# Designing a minibinder for a thioredoxin domain-containing protein

The site on this thioredoxin domain-containing protein from Hyphomicrobiales poses a mixed chemical problem. Methionines, valines and phenylalanines offer a greasy surface, but acidic and basic side chains lie among them. A binder has to cover the nonpolar parts without burying a charge that has no partner.

Target sequence: MLGVYRLLVGQCRAILGSDPGCAARREVGLFSDLETPALLPFLGRSVRRGGSPMSAHQANNPLQPGDQAPNVVFDAISREGKIALNEFRGRSPLLVGLFRGLHCPFCRRHVAAMAQLNPALREKGVQTLAVVNTPVERARLYFRYHPIADLLAASDPSRASHRAFGLPIVEFTETETDWPSKVGMDAIMAMRVDLPGELSEPMNPVVAGDLLNEKDPYEITAADKQVRLADHMQLVGHFLLDREGVVRWSFTEVEEDGRNVCQALNPEELMTAASNVAH

Starting binder, 63 residues: MKKFKFNFKKFLDDDSDDDDLDDEEFKEQKKYFLKILKNGVPLDDEDKKLFKKMVKYLFIYSI

This is the structural model for those sequences.
């Protein structure tokens, strides 16, 4: 018993870790720093641990700042036909969110947050695209009754974009944790998501999700079950691409040893990165 | 006090119906497990194994 609790506490501290972000970056002057070259892609391209594996045991790294984003083509939700990532290349920077299905209350909130940020991003010349795993016809039906103005949305039931961007599928195990390939049940029980303004305190994602689904119900349909993963979870994230399609900033569930699972992006960090991408 | 028995076989079957997940007994058991998960209660080894399986399936359904 105590050994289990000590492991959970250890995982919880690692997952919740001290926030080095020093409160909000409401800094004056940091936004005037037009020179952030030291953070730019000095990460070498010399070695890759492996390509994007097609297997459930992938140990991929998400695309990093400096990496060229691959072209992915989606069925569009917000318009007829398809959307390709390369249609933004040479035209505008792009914030792309690669999410789970609309059945996930946290992913519905990621979509809503992108829509709320979209006017400020457009002022900087940055376009937005929200990608969900929900099959396109189910997703179109959802957005007919939950319209979100000016947000481009696309459907990726095969999760091809997650593979292309190096977002892995985490296997649920009984005990072993080897993040992000595997997560044991004690580590899952120790996870906390913090959504100020929606949750009264940090909560386990299962508890939080139940509360959020009470506020914003979603009917699970056969289409949603079709894309559901057994014993695994697709990790998700946001990627800011510059005009050339190069990643300049990201926020993924892969990082921080799982502390980012179900967490919302930081709008101030995003807006800082968006300003740097613009010029 | 009557002890709730959770039917894990329904969760382990891929062809289980979501209507089963909405029945009144299941909703009561789910509320009970969510309270334990939120508050943290020591369990014996048998109850802990059952609880961990429940958390996994709720995670998959909710996230």
């Amino acid at each position: 018993m105590l050994g289990v609790y000590r492991l959970l506490v250890g995982q919880c501290r690692a997952i919740l870790g001290s926030d080095p972000g020093c409160a909000a970056r409401r800094e004056v002057g940091l936004f005037s720093d037009l020179e952030t070259p030291a953070l730019l892609p000095f990460l070498g391209r010399s070695v890759r641990r492996g390509g994007s594996p097609m297997s459930a045991h992938q140990a991929n790294n998400p695309l990093q700042p400096g990496d060229q984003a691959p072209n992915v083509v989606f069925d569009a939700i917000s318009r007829e036909g398809k959307i390709a990532l390369n249609e933004f290349r040479g035209r505008s920077p792009l914030l792309v969110g690669l999410f789970r299905g609309l059945h996930c209350p946290f992913c519905r909130r990621h979509v809503a947050a992108m829509a709320q940020l979209n006017p400020a991003l457009r002022e900087k010349g940055v376009q937005t695209l929200a990608v969900v795993n929900t099959p396109v016809e189910r997703a179109r039906l959802y957005f007919r009754y939950h319209p979100i103005a000016d947000l481009l949305a696309a459907s990726d039931p095969s999760r091809a974009s997650h593979r292309a961007f190096g977002l892995p599928i985490v296997e649920f195990t009984e005990t072993e944790t080897d993040w992000p390939s595997k997560v044991g049940m004690d580590a899952i029980m120790a996870m906390r998501v913090d959504l100020p303004g929606e949750l009264s305190e940090p909560m386990n994602p299962v508890v939080a999700g139940d509360l959020l689904n009470e506020k914003d119900p979603y009917e699970i349909t056969a289409a949603d079950k079709q894309v559901r993963l057994a014993d695994h979870m697709q990790l998700v994230g946001h990627f800011l691409l510059d005009r050339e399609g190069v990643v300049r900033w990201s926020f993924t569930e892969v990082e921080e040893d799982g502390r980012n699972v179900c967490q919302a992006l930081n709008p101030e960090e995003l807006m800082t990165a968006a300003s740097n991408v613009a010029h | 006090m009557k002890k709730f028995k959770f039917n894990f076989k329904k969760f382990l079957d891929d062809d289980s119906d979501d209507d089963d997940l909405d029945d009144e007994e299941f909703k009561e058991q789910k509320k009970y497990f969510l309270k334990i998960l939120k508050n943290g209660v020591p369990l014996d080894d048998e109850d802990k194994k059952l609880f961990k399986k429940m958390v996994k399936y709720l995670f998959i359904y909710s996230i």

All structures and effects here come from computational prediction, and none is measured. Each trial modifies the best design so far, called the template, and is compared with it.

## Trial 1: I60V

Ile60, in the binder's third helix, rests against target Phe172. Shortening it to valine leaves predicted affinity about the same, and the template stays. Val60 still reaches Phe172 in a shifted pose, so the extra carbon of isoleucine seems dispensable.

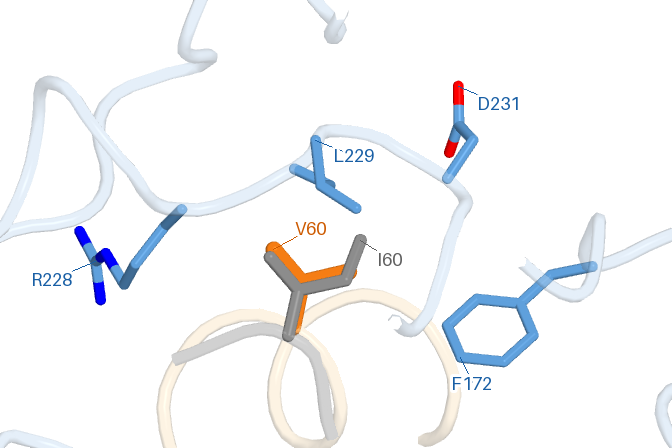
I60V beside target Phe172, Arg228, Leu229 and Asp231, with the old side chain gray, the new one orange and target residues blue. Only one of the repeated predictions is pictured each time, with dashes for its possible hydrogen bonds; only those that persist from model to model count as bonds in the text.

## Trial 2: D20E and Y61I

Binder loop residue Asp20 has no consistent target contact, while Tyr61, in the third helix, leans on target Arg228. Following these replacements, the modelled complex is more stable, and both enter the template. Glu20 stays off the interface and Ile61 keeps the Arg228 contact. Isoleucine may fit the arginine's hydrocarbon stem better, but neither replacement is tested alone.

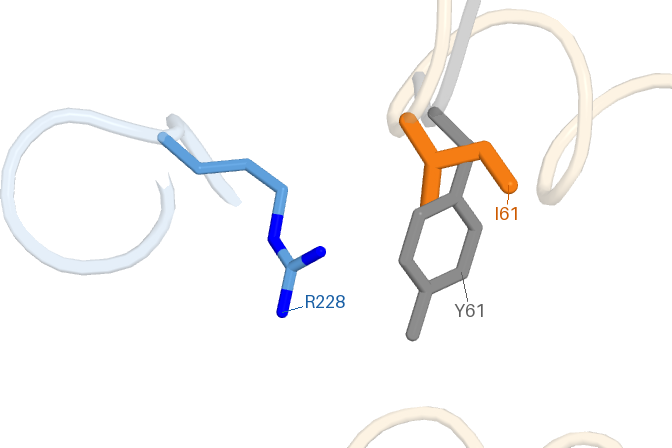
Y61I next to target Arg228.

## Trial 3: D15I

Asp15, in the binder's first helix, makes no lasting contact with the target. Replacing it with isoleucine greatly improves predicted binding, and the change is carried forward. Ile15 makes no lasting contact either, but binder Asp18 now packs against target Lys225. The benefit is probably indirect: removing a charge from this acidic stretch may help position Asp18.

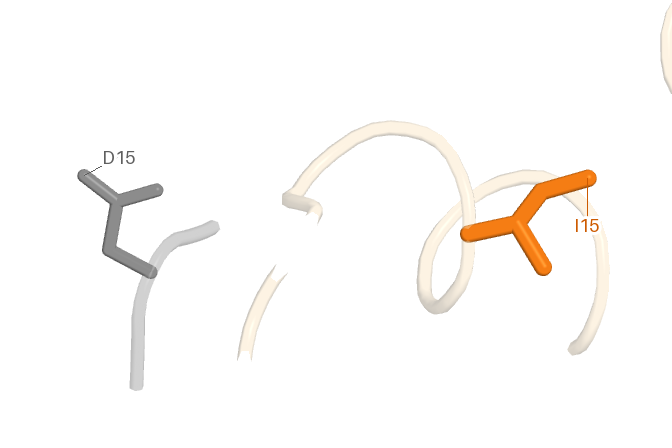
D15I, with the old binder overlaid on the new pose and no target residue near enough to draw.

## Trial 4: F59M and I63K

Phe59, in the binder's third helix, nestles among target Phe172, Ile188, Met191, Pro205, Val206 and Met233. Terminal Ile63 touches target Phe106, Pro205 and Val206, and its backbone hydrogen-bonds to Arg100 and His103.

The pair is predicted to destabilize the complex severely and is dropped. The variant cannot be placed reliably on the target. Methionine may fill the pocket less well than a rigid ring, and lysine brings charge to a nonpolar patch, but their effects cannot be separated.

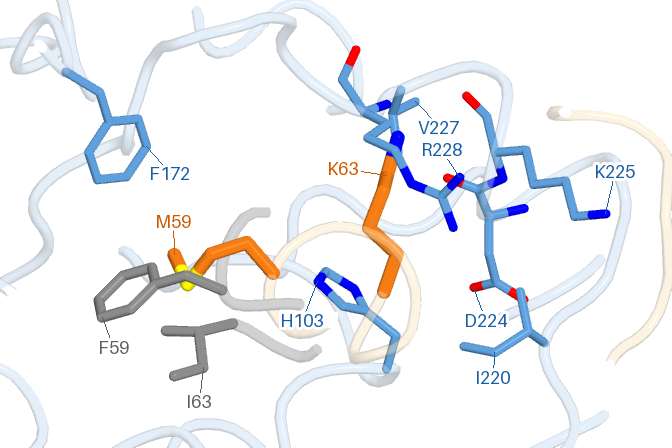
F59M and I63K overlaid on the earlier pose, with target residues including His103, Phe172 and Arg228.

## Trial 5: L34Y and L37Y

In the binder's second helix, Leu34 lies on target Val207 and Asp210, and Leu37 on Met189, Asn204, Val206 and Val207. With tyrosine at both positions, predicted affinity is much lower, so the leucines stay. The binder adopts a different pose, in which Tyr34 retains Val207 and Tyr37 only grazes Met189. One or both rings are probably too bulky for this surface.

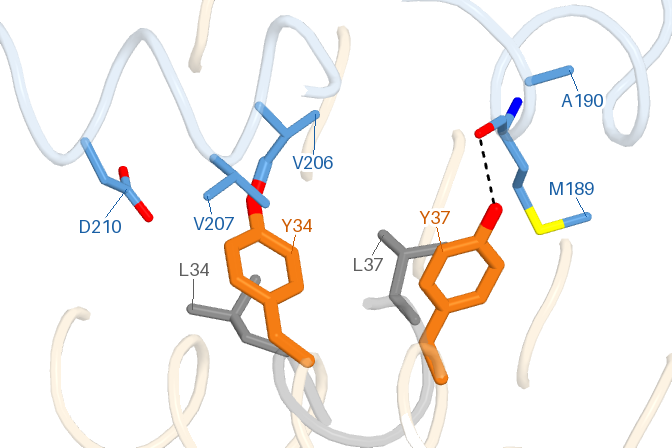
L34Y and L37Y near target Met189, Val206, Val207 and Asp210, with the old binder overlaid on the new pose.

## Trial 6: D23E

Asp23 sits in a binder loop with no regular target partner. Lengthening it to glutamate brings a decline in predicted affinity and is not kept. Glu23 finds no partner either, but the pose shifts and binder Asp18 loses its packing on target Lys225. The loop's shape may matter for placing Asp18.

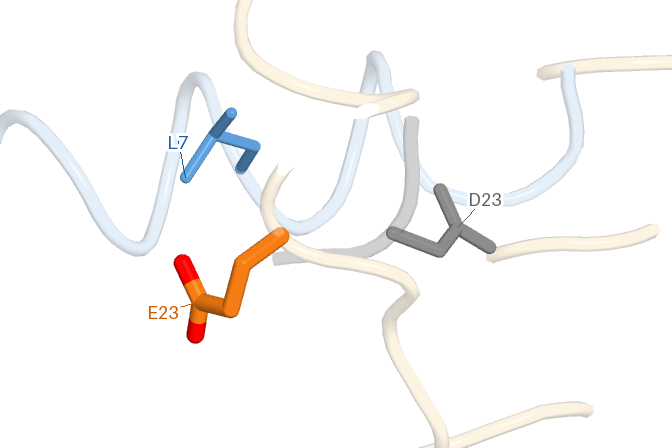
D23E near target Leu7, with the old binder overlaid on the new pose.

## Trial 7: I63V

Binder Ile63 covers target Phe106, Pro205 and Val206 while its backbone engages Arg100 and His103. With valine there, the modelled complex is about equally stable, and the template is unchanged. In a shifted pose, Val63 keeps only Pro205 and the Arg100 hydrogen bond, while binder Lys56 gains packing on target Asp231. That gain may offset the losses.

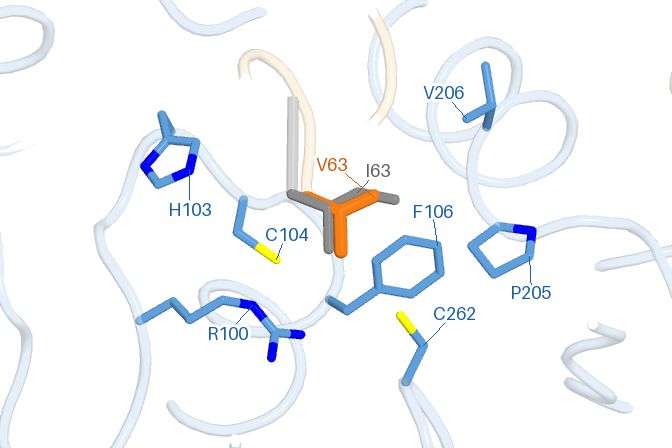
I63V among target residues including Arg100, His103, Phe106, Pro205 and Val206.

## Trial 8: D44S, I60K, I61V and S62I

Binder loop residue Asp44 is off the interface. In the third helix, Ile60 touches target Phe172 and Arg228, Ile61 touches Arg228, and Ser62 brushes His103, Cys104 and Pro105. Together the replacements reduce predicted binding, and none is kept.

Ser44 remains unengaged, Val61 makes only glancing contacts, and Ile62 reaches target Pro105, Gly209 and Asp210. Lys60 moves onto Leu229 and Ala230, with its charge close to Arg228. The shifted pose also breaks the salt bridge from binder Asp18 to target Lys225 and separates binder Phe59 from Pro205. Repulsion between Lys60 and Arg228 is a plausible contributor, though it is not isolated.

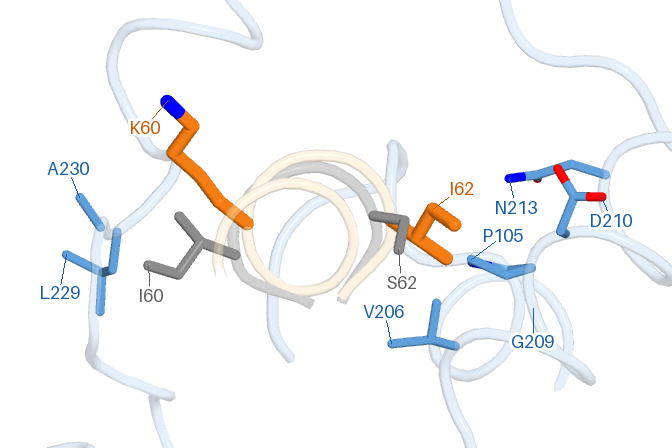
I60K and S62I with target residues including Pro105, Gly209, Asp210, Leu229 and Ala230.

## Trial 9: F33E

Phe33, in the binder's second helix, has no persistent contact with the target. Glutamate here sharply destabilizes the predicted complex and is discarded. No reliable pose emerges, and target contacts do not explain why. Phe33 may support the binder's own hydrophobic core, where a charge would be disruptive.

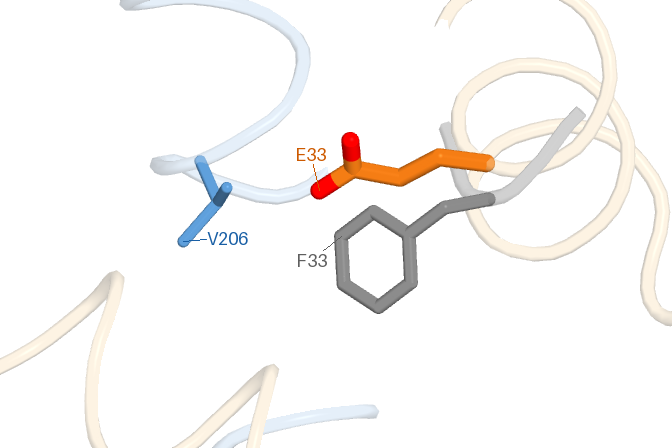
F33E overlaid on the earlier pose, near target Val206.

## Trial 10: L37M, F51M, K56Q and I61L

Binder Leu37 spans target Met189, Asn204, Val206 and Val207. In the third helix, Phe51 touches Met189, Ile61 touches Arg228, and Lys56 lies along Phe172 and Met185 while pairing with Asp231. The variant's predicted affinity is far lower, and the template stands.

Met37 loses Val207, Met51 and Leu61 only skim the target, and neutral Gln56 touches Phe172 and His232 without a salt bridge. As the pose shifts, binder Lys49 and Lys52 find new packing, but the Lys52 bridge to target Asp186 and the Asp18 bridge to target Lys225 break. Looser packing and lost charge pairs probably both contribute.

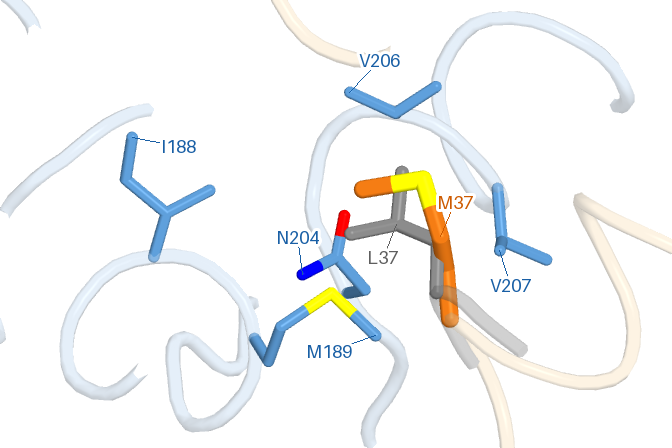
L37M near target Ile188, Met189, Asn204, Val206 and Val207, with the old binder overlaid on the new pose.

## Trial 11: K56V

Binder Lys56 lays its hydrocarbon stem on target Phe172 and Met185 and offers its charge to Asp231. Valine brings a steep decline in predicted affinity, so lysine stays. Val56 keeps the nonpolar contacts and adds Ile188, but cannot form the salt bridge. The pose shifts, separating binder Val55 from Met185 and binder Ile63 from Val206. As the glutamine variant also suggests, this position seems to need lysine's charge and reach.

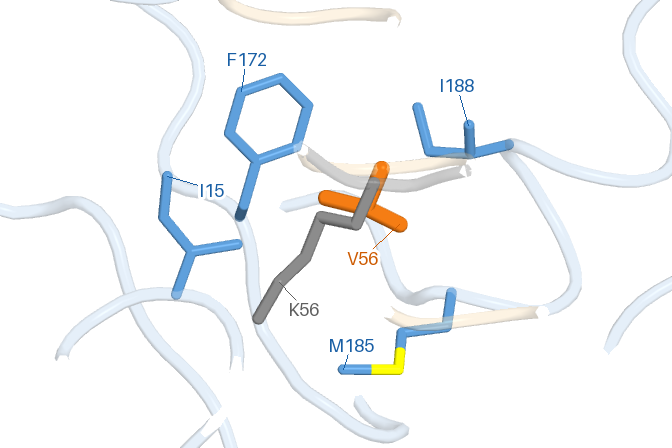
K56V near target Ile15, Phe172, Met185 and Ile188, with the old binder overlaid on the new pose.

## Trial 12: M1P, E20F, Q29L and I61E

Binder Met1 and Glu20, in loops, and Gln29, in the second helix, lack stable target contacts, while Ile61 rests on target Arg228. Following these replacements, the modelled complex is less stable, and the set is dropped.

Pro1 and Phe20 remain unengaged, Leu29 touches target Leu8, and Glu61 forms a salt bridge with Arg228. In the shifted pose, binder Lys56 gains packing on Asp231, but Asp18 loses target Lys225 and Phe59 loses Met191. The new charge pair apparently does not make up for the losses, whichever replacement causes them.

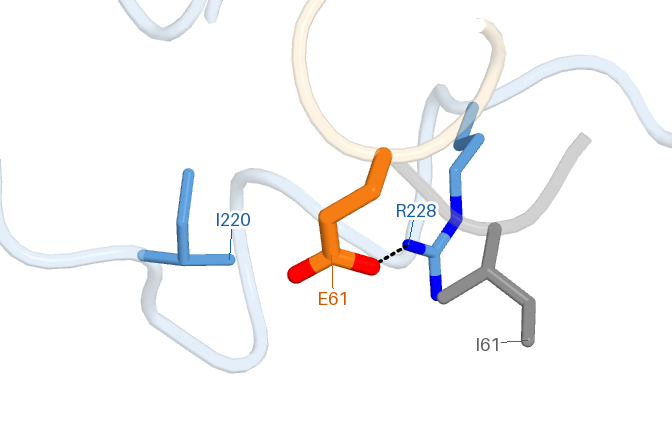
I61E near target Ile220 and Arg228, with the old binder overlaid on the new pose.

## Trial 13: L37I

Binder Leu37 contacts target Met189, Asn204, Val206 and Val207. Exchanging it for its isomer greatly reduces predicted binding, so leucine remains. Ile37 retains only Asn204 and Val207, and neighboring Lys38 loses its packing on Val207. Isoleucine branches nearer the backbone and apparently cannot span the same patch. Together with the tyrosine and methionine variants, this suggests that shape matters here as well as hydrophobicity.

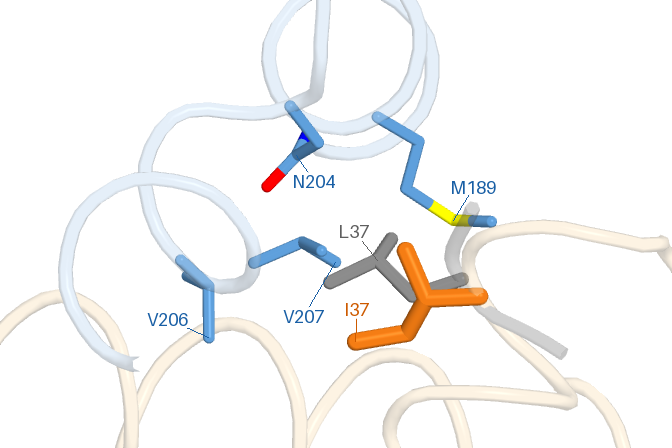
L37I against target Met189, Asn204, Val206 and Val207.

## Trial 14: L21I, L58F, S62I and I63V

Binder loop residue Leu21 is off the interface. Leu58, in the third helix, touches target Val206, and Ser62 skims His103, Cys104 and Pro105. Ile63 covers Phe106, Pro205 and Val206, with backbone hydrogen bonds to Arg100 and His103. The combination is predicted to stabilize the complex and becomes the template.

Ile21 stays unengaged, Phe58 keeps Val206, and Ile62 packs against Pro105, Gly209 and Asp210. Val63 preserves the hydrogen bonds and now lies against Arg100 and Cys262. Binder Lys52 gains a hydrogen bond to the backbone of target Glu174 and Lys56 packs on Asp231, although Asp18 loses its packing on Lys225.

Fuller coverage by the binder's tail may explain the gain. However, I63V alone is about neutral and S62I also appears in the less favorable variant of trial 8, so no single replacement can be credited.

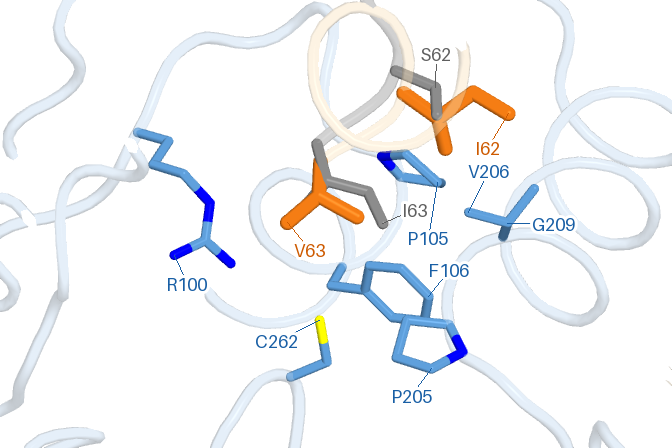
S62I and I63V with target residues including Arg100, Pro105, Gly209 and Cys262.

## Trial 15: F6I and V55L

Binder loop residue Phe6 has no sustained target contact, while Val55, in the third helix, sits on target Met185 and Met189. The variant's predicted affinity is lower, and it is not adopted.

Ile6 remains unengaged and Leu55 adds Ile188, while binder Leu34 gains Val206 and Val63 gains Pro205. However, binder Leu37 loses Met189, and the salt bridges from binder Lys38 to Glu201 and Lys48 to Asp186 disappear. The larger leucine may displace its neighbors, though F6I could also contribute.

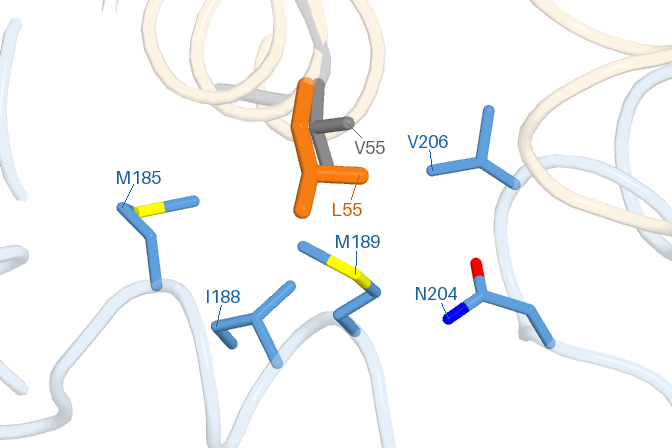
V55L among target Met185, Ile188, Met189, Asn204 and Val206.

## The resulting design

The best design comes from trial 14 and carries D15I, D20E, L21I, L58F, Y61I, S62I and I63V. It is predicted to bind far better than the starting binder, with a confidently modelled interface.

Final sequence: MKKFKFNFKKFLDDISDDDEIDDEEFKEQKKYFLKILKNGVPLDDEDKKLFKKMVKYFFIIIV

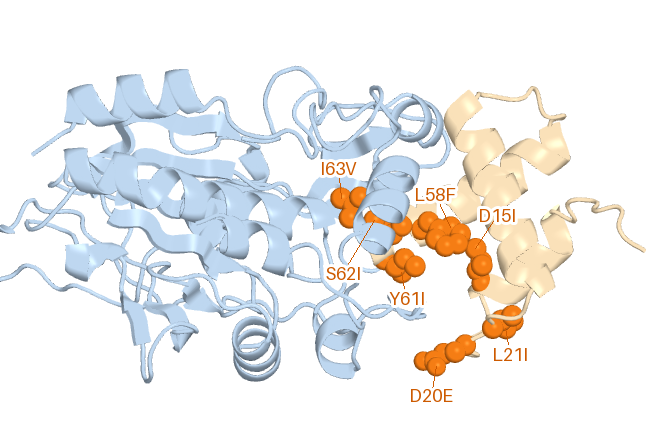
The final complex, with the target pale blue, the binder pale orange and side chains that differ from the start shown as orange spheres.

## What this target wants from a binder

The predictions favor a closely fitted nonpolar center on the binder's second and third helices. Phe59 occupies the pocket between target Phe172 and Val206, and Leu37 spans Met189 to Val207, flanked by Leu34, Phe51, Val55 and Phe58. Branched nonpolar residues suit positions 60 to 63, with isoleucine and valine about equivalent at 60 and 63. The terminal backbone hydrogen-bonds to target Arg100 and His103.

Around that center, the models favor complementary charges, with binder Lys56 against target Asp231 the best supported. Binder Lys30 also pairs with target Asp210, Lys38 with Glu201, Lys48 and Lys52 with Asp186, and Asp18 with Lys225. Away from the interface, they favor isoleucine over aspartate at binder position 15 and retaining Asp23 and Phe33.

The predictions argue against reshaping Leu37, removing the charge at 56 or introducing one at 33. Less certainly, because these come in combinations, they disfavor methionine at 59, lysine at 60 or 63, and extra bulk at 34 or 55.